# Nanobody variants against antibiotic biosynthesis monooxygenase

The target is antibiotic biosynthesis monooxygenase from Acidovorax sp.

Target sequence: MPANHAKTHRATARFRIDKFAAPTPAVDEFVAQMKHLQTTLQAQPGCTHAAVLTDLGGPGRFNVLTWVEWQDQASVDAAAAVMQKQFASSGFDPKAFMQRLGVDGDLGVYAAV

Starting nanobody, numbered sequentially along the chain: QVQLQESGGGLVQAGGSLRLSCAASGRTDSLAAMGWFRQAPGKEREFVTAIIGMFGMTNYADSVKGRFTISRDNAKNTAYLQMNSLKPEDTAVYYCAGGGRVRINGPEFGKYWGQGTQVTVSS

Structure prediction before any mutation:
């Protein structure tokens, strides 16, 4: 839908912004996995942007950020269902993955003001 | 904005099982997490479990790990707590809680709260 993005109402957009504290030895593996998961998310209807970001050496403890933008909440919910189904079929367990790497996170959903 | 309603509490013998439900209504798209706290008589409310984020990651208090399981049906906006191998120490009022921003590995603090459901485990 090439023009549909330009018609997204600002009030309906949803931003999934998660911050992670990844130990230095785990950063490369963690980032690679987050980029991999975002490939599936970017293919879903209503995903308008996705990025994995690293900090530039600030004082905070979070050093990786994932940013995914969605047209609306219905798009978020549909994509979540797809991802959960893929995890079940592939055997990927996000909690176990993060525990193994020692990664902690702060997960949030935002709307534009 | 979000209303949470618990159900499924009751009286059960030690070693038994119960399943609690928490139905959410209203602006449920503001809930990145749902979970359960409990409060025994004369004690502070304590964290039990939460299910967090788009991927359904779970966190459990040490006292319930291996015995309790949280799940969530996003289509029904409902969280479930399966409580197995119940002990008299599990006796408490169980509160459903929800929030829009949560830590993966820490105790959860709910923005929205249910009215509570009594669970009583007899010896």
């Amino acid at each position: 839908m090439p023009a549909n993005h330009a018609k997204t109402h600002r009030a309906t957009a949803r931003f999934r912004i998660d911050k992670f504290a990844a130990p230095t030895p785990a950063v490369d593996e963690f980032v690679a996995q987050m980029k991999h998961l975002q490939t599936t998310l970017q293919a879903q209807p209503g995903c308008t942007h996705a990025a994995v970001l690293t900090d530039l050496g600030g004082p905070g403890r979070f050093n990786v950020l994932t940013w995914v933008e969605w047209q609306d909440q219905a798009s978020v919910d549909a994509a979540a269902a797809v991802m959960q189904k893929q995890f079940a079929s592939s055997g990927f367990d996000p909690k176990a993955f993060m525990q193994r790497l020692g990664v902690d996170g702060d997960l949030g959903v935002y709307a534009a003001v | 904005q979000v209303q949470l309603q618990e159900s499924g509490g009751g009286l059960v013998q030690a070693g038994g099982s119960l399943r609690l439900s928490c139905a959410a209504s209203g602006r449920t798209d503001s809930l990145a997490a749902m979970g359960w706290f409990r409060q025994a008589p004369g004690k502070e409310r304590e964290f039990v479990t939460a299910i967090i984020g788009m991927f359904g990651m779970t966190n459990y208090a040490d006292s319930v790990k291996g015995r309790f399981t949280i799940s969530r049906d996003n289509a029904k906006n409902t969280a479930y707590l399966q409580m197995n191998s119940l002990k008299p120490e599990d006796t408490a009022v169980y509160y459903c809680a929800g929030g829009g921003r949560v830590r993966i590995n820490g105790p959860e603090f709910g923005k929205y709260w249910g009215q509570g459901t009594q669970v009583t485990v007899s010896s």

All structures and binding effects here are computed predictions, not measurements.

## 1. S30I + A32V + M57I

Problem: In the binder's CDR1, Ser30 has no lasting contact and Ala32 grazes target Val109. In CDR2, Met57 rests against target Pro94 and Met98. Is this variant predicted to enhance binding?

Solution: Yes, it enhances predicted binding and becomes the parent sequence. Ile30 brushes target Val109, Val32 covers target Leu107, Gly108 and Val109, and Ile57 meets target Pro94 and Lys95. Added nonpolar contact may help, but no substitution can be credited individually.

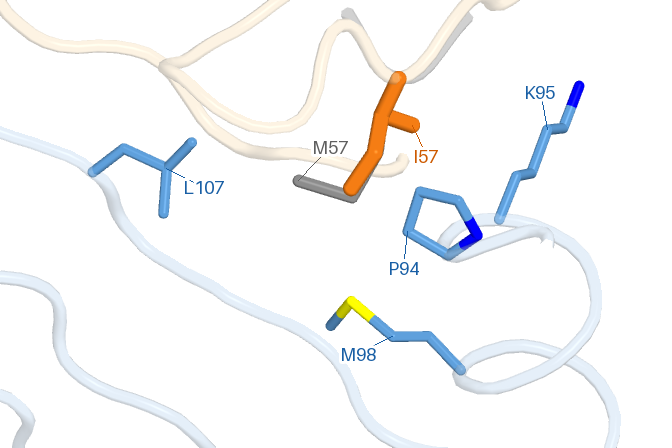
M57I near target Pro94, Lys95, Met98 and Leu107, with the old side chain gray, the new one orange and target residues blue. Here and below, any dashes link polar atoms that lie close in one sampled model; the text counts only contacts that most of the models share.

## 2. F55W

Problem: Binder Phe55 in CDR2 lies against target Met34, Leu37, Phe87 and Pro94. Would you expect F55W to loosen the binder's hold?

Solution: No, the modelled hold is about the same, and Phe55 stays. Tryptophan keeps those partners and adds target Met98, so this hydrophobic site seems to accept a larger ring without rewarding it.

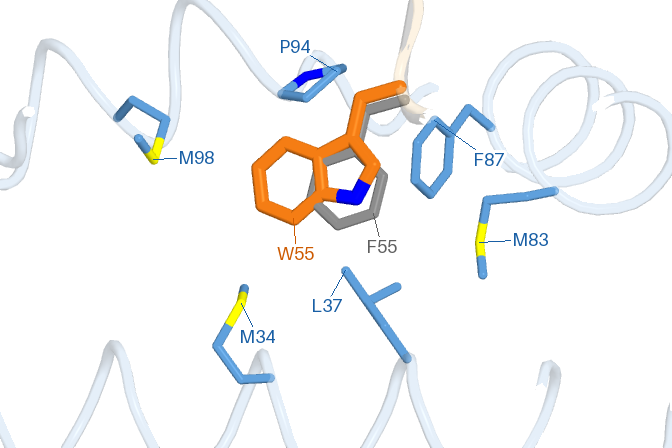
F55W among target Met34, Leu37, Met83, Phe87, Pro94 and Met98.

## 3. V32S

Problem: Binder Val32 covers the target strand at Leu107, Gly108 and Val109. What's the likely effect of V32S?

Solution: Likely a large loss in binding, so Val32 stays. The binder can no longer be placed reliably. Serine probably sacrifices packing while putting a hydroxyl against a nonpolar surface.

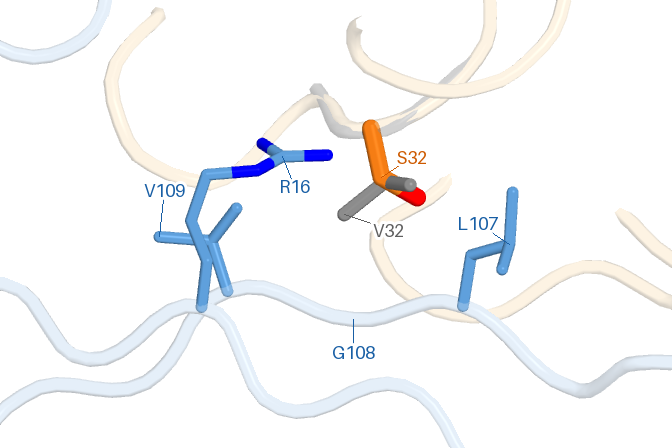
V32S beside target Arg16, Leu107, Gly108 and Val109.

## 4. N105R

Problem: Binder Asn105 in CDR3 nestles against target Asp104 and hydrogen-bonds to it. Does N105R give better predicted affinity than the parent sequence has?

Solution: No, far poorer predicted affinity, with no dependable model of the complex. Asn105 stays. Although arginine complements aspartate in charge, it may be too long for this close hydrogen bond.

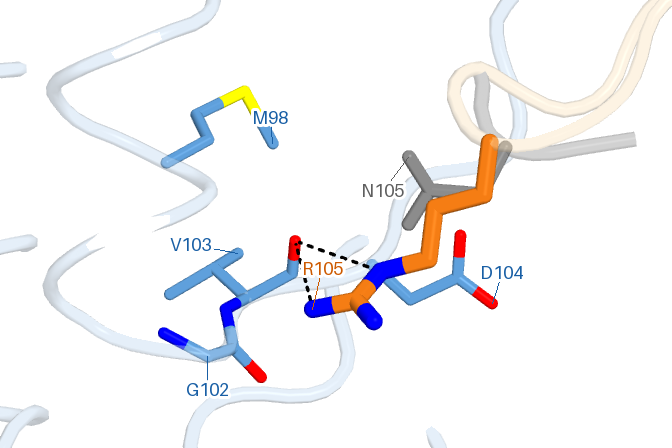
N105R near target Met98, Gly102, Val103 and Asp104.

## 5. K111D

Problem: Binder Lys111 in CDR3 makes no lasting target contact. What consequence is K111D predicted to have for binding?

Solution: Predicted binding becomes stronger, and Asp111 joins the parent sequence. It makes no lasting contact either, though binder Asn105 gains a backbone hydrogen bond to target Asp104. That bond also appears with F55W, without benefit, so the contacts hardly explain the gain.

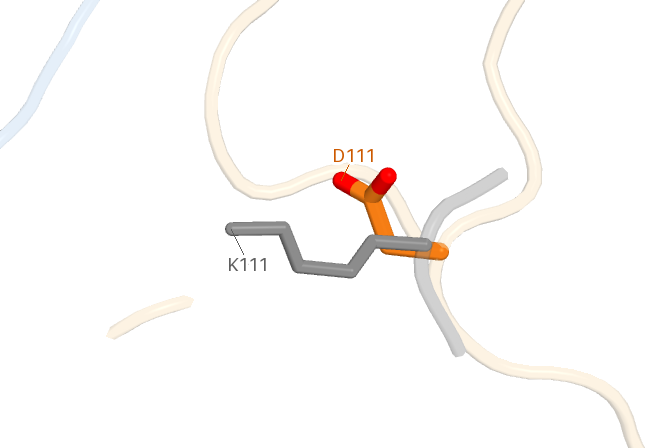
K111D, with no target residue near enough to draw.

## 6. I52M

Problem: Binder Ile52 in CDR2 leans on target Leu107. Is the I52M variant predicted to enhance binding?

Solution: Yes, it enhances predicted binding and is carried forward. Met52 still meets target Leu107. Binder Ile57, Val102 and Ile104 gain contact with target Met98, Leu107 and Phe20, respectively, while binder Thr58 loses a backbone hydrogen bond to target Lys95. Flexible, unbranched methionine may let its neighbors settle closer.

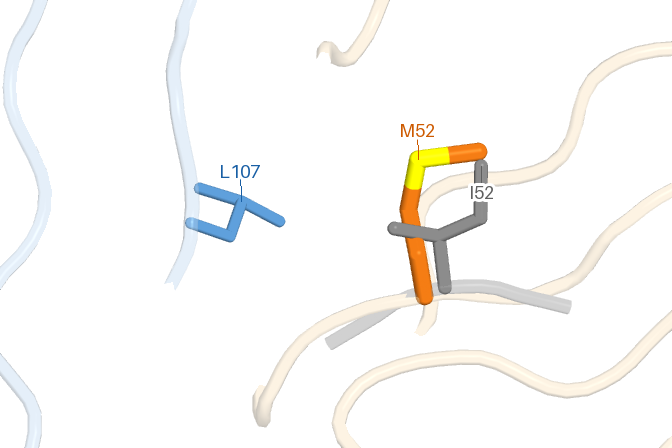
I52M beside target Leu107.

## 7. E108D

Problem: Binder Glu108 in CDR3 has no stable target partner. Would you expect E108D to loosen the hold?

Solution: No, the modelled hold is essentially unchanged, and Glu108 stays. Aspartate also lacks a partner and preserves the charge, so the shortening probably matters little.

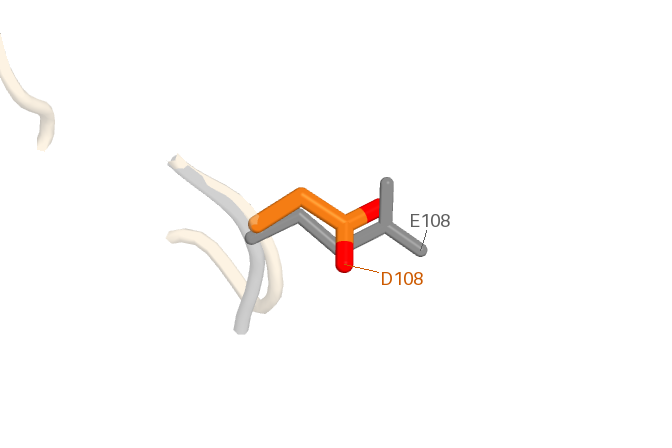
E108D, with no target residue near enough to draw.

## 8. V32T + G53S + F55L + N105Q

Problem: Binder Val32 covers target Leu107 to Val109, and Gly53 in CDR2 skims target Arg16 and Leu107. Binder Phe55 sits among target Met34, Leu37, Leu41, Met83, Phe87 and Pro94, while Asn105 hydrogen-bonds to target Lys95 and Asp104. What's the likely effect of these substitutions together?

Solution: Likely a large loss in binding, so none is kept. No reliable binding arrangement emerges. Added polarity at 32, crowding at 53, the missing ring at 55 or the longer amide at 105 could each contribute.

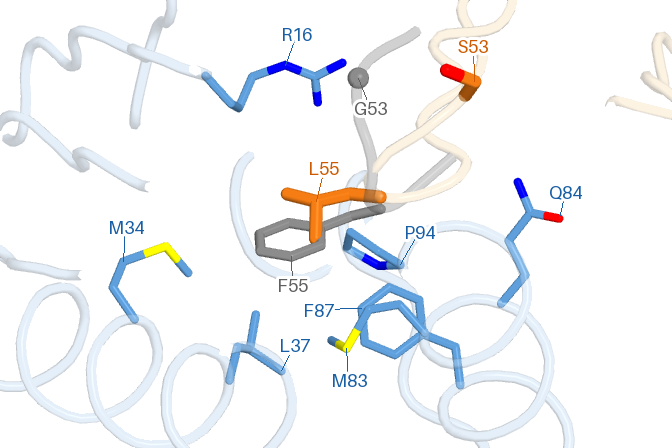
F55L and G53S near target Arg16, Met34, Leu37, Phe87 and Pro94.

## 9. D29Y + I57F + V102T

Problem: Binder Asp29 in CDR1 forms a salt bridge with target Arg14 and touches target Gln73. Binder Ile57 meets target Pro94, Lys95 and Met98, and Val102 in CDR3 lies against target Leu107, sharing a backbone hydrogen bond. Does this variant have better predicted affinity than the parent sequence?

Solution: No, far poorer predicted affinity, and it is dropped. Its placement is too uncertain to read contacts. Losing the salt bridge or adding polarity at 102 might be responsible, but the substitutions cannot be separated.

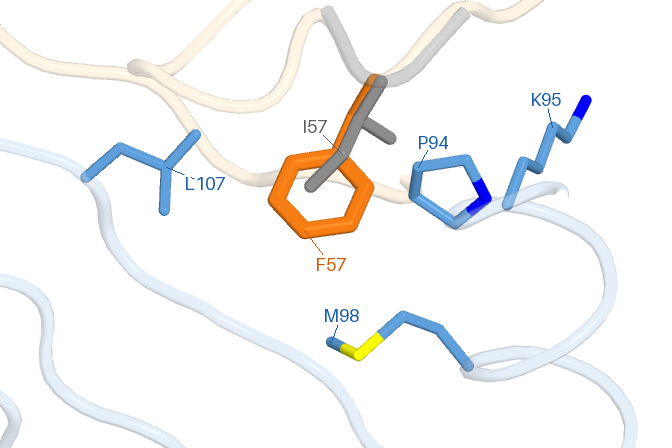
I57F near target Pro94, Lys95, Met98 and Leu107.

## 10. V32M + R103L + I104T

Problem: Binder Val32 covers target Leu107 to Val109. In CDR3, Arg103 forms a salt bridge with target Asp104 and touches target Asp106, near the like-charged target Arg61. Binder Ile104 contacts target Phe20, Met98, Gly105 and Leu107, pairing backbones with Gly105. What consequence is predicted for binding?

Solution: Predicted binding becomes much weaker, with no trustworthy complex, and the parent sequence stands. The variant removes a charge partner and shrinks a hydrophobic anchor while lengthening residue 32. Any of these might be the cause.

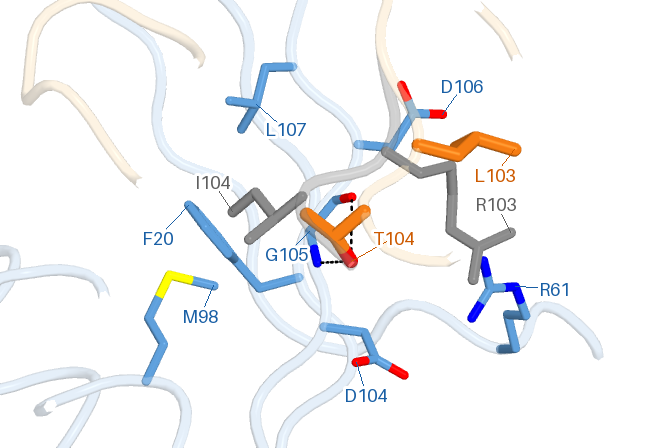
I104T and R103L near target Phe20, Arg61, Met98 and Asp104 to Leu107.

## 11. P107D

Problem: Binder Pro107 in CDR3 makes no persistent target contact. Is the P107D variant predicted to enhance binding?

Solution: No, predicted binding is about the same, and Pro107 stays. Aspartate finds no partner either, suggesting that the interface does not depend on proline's rigidity here.

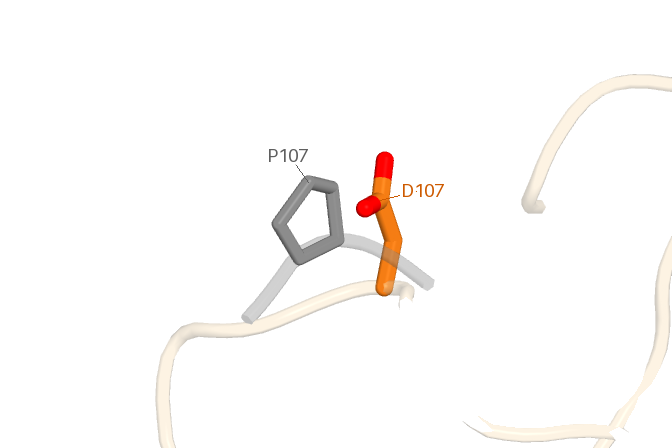
P107D, with no target residue near enough to draw.

## 12. N59F

Problem: Binder Asn59 in CDR2 hydrogen-bonds to target Lys95. Would you expect N59F to loosen the hold?

Solution: Yes, the modelled hold loosens greatly, so Asn59 stays. Phenylalanine lies against target Lys95 but cannot accept its hydrogen bond. Binder Asn105 loses side-chain hydrogen bonds to target Lys95 and Asp104, and binder Ile57 loses target Met98. The bulky ring probably disturbs this polar neighborhood.

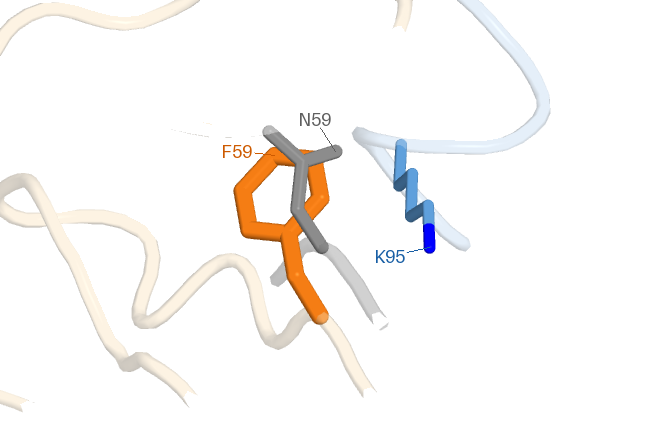
N59F beside target Lys95.

## 13. I30V + G99A + G106S + E108D

Problem: Binder Ile30 brushes target Val109, while Gly99, Gly106 and Glu108 in CDR3 have no lasting contacts. What's the likely effect of these substitutions together?

Solution: Likely a gain in binding, and all enter the parent sequence. Val30 still brushes target Val109, and the others remain without partners. Binder Asn59 loses its hydrogen bond to target Lys95, and binder Ile104 loses target Phe20, so contacts do not explain the gain. Replacing glycines might stiffen CDR3, but only E108D has been tried alone, with little effect.

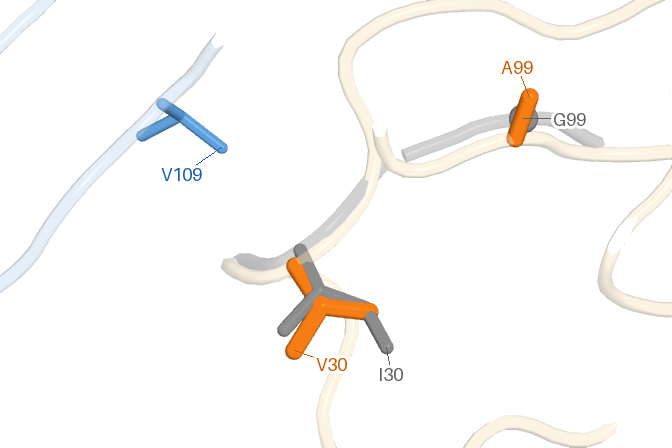
I30V and G99A, shown with target Val109.

## 14. I57W

Problem: Binder Ile57 now rests against target Pro94 and Lys95. Does I57W give better predicted affinity than the parent sequence has?

Solution: No, about equal predicted affinity, and Ile57 stays. Tryptophan keeps target Pro94 and trades Lys95 for Met98 and Leu107. Binder Leu31 and Arg72 gain backbone hydrogen bonds to target Arg16 and Gln84, respectively, but binder Phe55 loses target Pro94 and binder Ile104 loses target Met98. These shifts may cancel out.

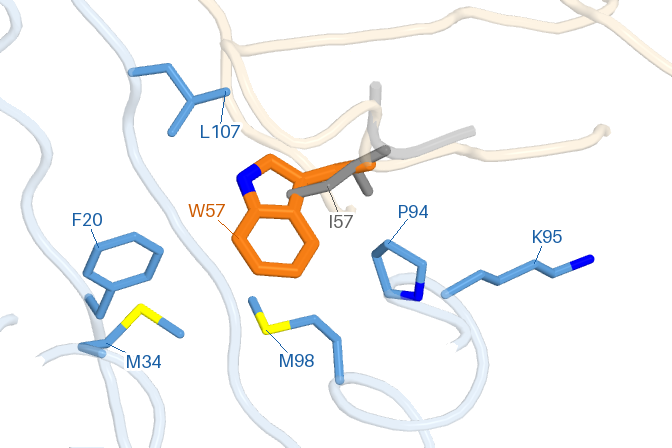
I57W among target Phe20, Met34, Pro94, Lys95, Met98 and Leu107.

## 15. I57V

Problem: With binder Ile57 against target Pro94 and Lys95, what consequence is I57V predicted to have for binding?

Solution: Little or none; predicted binding is about the same, and Ile57 stays. Valine retains only target Lys95, while binder framework Asn74 exchanges contact with target Asp77 for a hydrogen bond to target Gln84. Position 57 appears tolerant of different hydrophobic sizes.

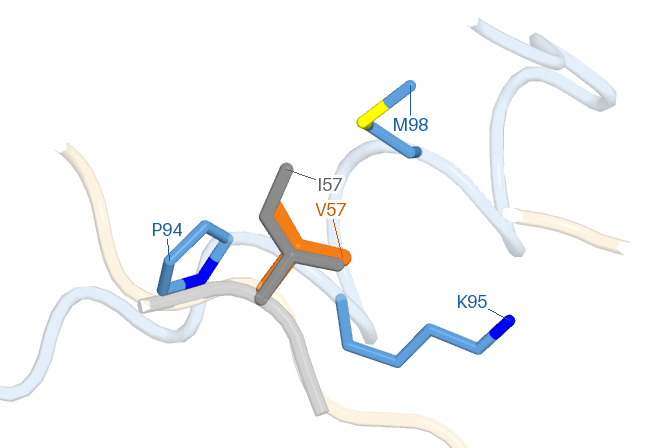
I57V near target Pro94, Lys95 and Met98.

## 16. N59Q

Problem: Binder Asn59 now only grazes target Lys95. Is the N59Q variant predicted to enhance binding?

Solution: No, predicted binding is essentially unaltered, and Asn59 stays. Glutamine makes the same glancing contact. Unlike phenylalanine, a longer amide seems compatible with this polar spot.

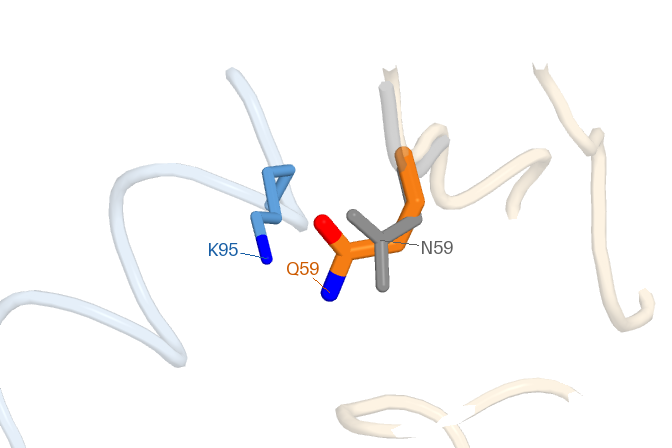
N59Q beside target Lys95.

## 17. V32D

Problem: Binder Val32 now lies against target Leu107 and Gly108. Would you expect V32D to loosen the hold?

Solution: Yes, the modelled hold loosens, so Val32 stays. Aspartate forms a salt bridge with target Arg16 and touches target Val109, but gives up valine's contacts. The charge pair may partly offset the lost packing, which could explain a milder setback than with serine.

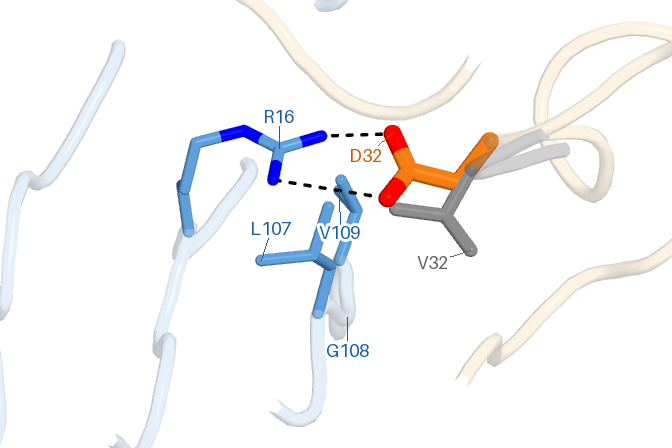
V32D near target Arg16, Leu107, Gly108 and Val109.

## What the predictions favor

The best design, variant 13, carries S30V + A32V + I52M + M57I + G99A + G106S + E108D + K111D. It has a confidently modelled interface and far better predicted binding than the starting nanobody.

Final sequence: QVQLQESGGGLVQAGGSLRLSCAASGRTDVLVAMGWFRQAPGKEREFVTAIMGMFGITNYADSVKGRFTISRDNAKNTAYLQMNSLKPEDTAVYYCAGAGRVRINSPDFGDYWGQGTQVTVSS

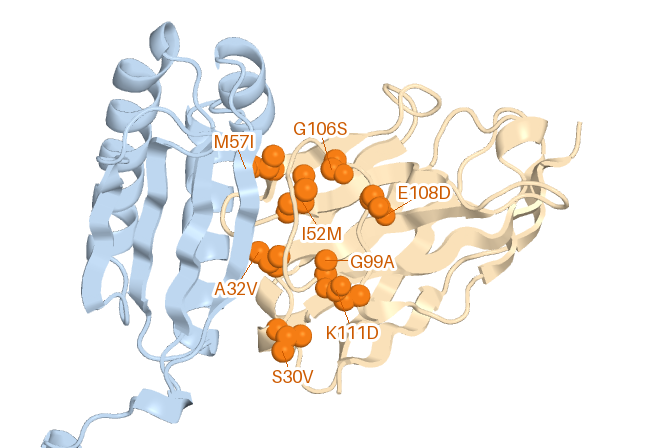
The final complex, with the target pale blue, the binder pale orange and side chains that differ from the start as orange spheres.

The predictions favor a CDR3 that pairs backbones with the target strand, through binder Val102 and Ile104 against target Leu107 and Gly105. Both also supply nonpolar packing. Around them, binder Arg101 and Arg103 form salt bridges with target Asp106 and Asp104, and the short amide of binder Asn105 hydrogen-bonds to target Lys95 and Asp104.

The target's helices suit hydrophobic CDR2 residues. Binder Met54 meets target Trp70, Val76, Ala79 and Ala80, while an aromatic ring at binder 55 sits among target Leu37, Leu41, Met83, Phe87 and Pro94. Methionine is favored over isoleucine at binder 52, and 57 accepts valine, isoleucine or tryptophan. In CDR1, valine suits position 32, and Asp29 pairs with target Arg14. Aspartate is also favored at binder 111, for reasons the contacts leave unclear.

The predictions disfavor serine or aspartate at binder 32, arginine at 105 and phenylalanine at 59. Substitutions at 29, 53 and 102 to 104 fare poorly only in combinations, so their individual costs remain unknown.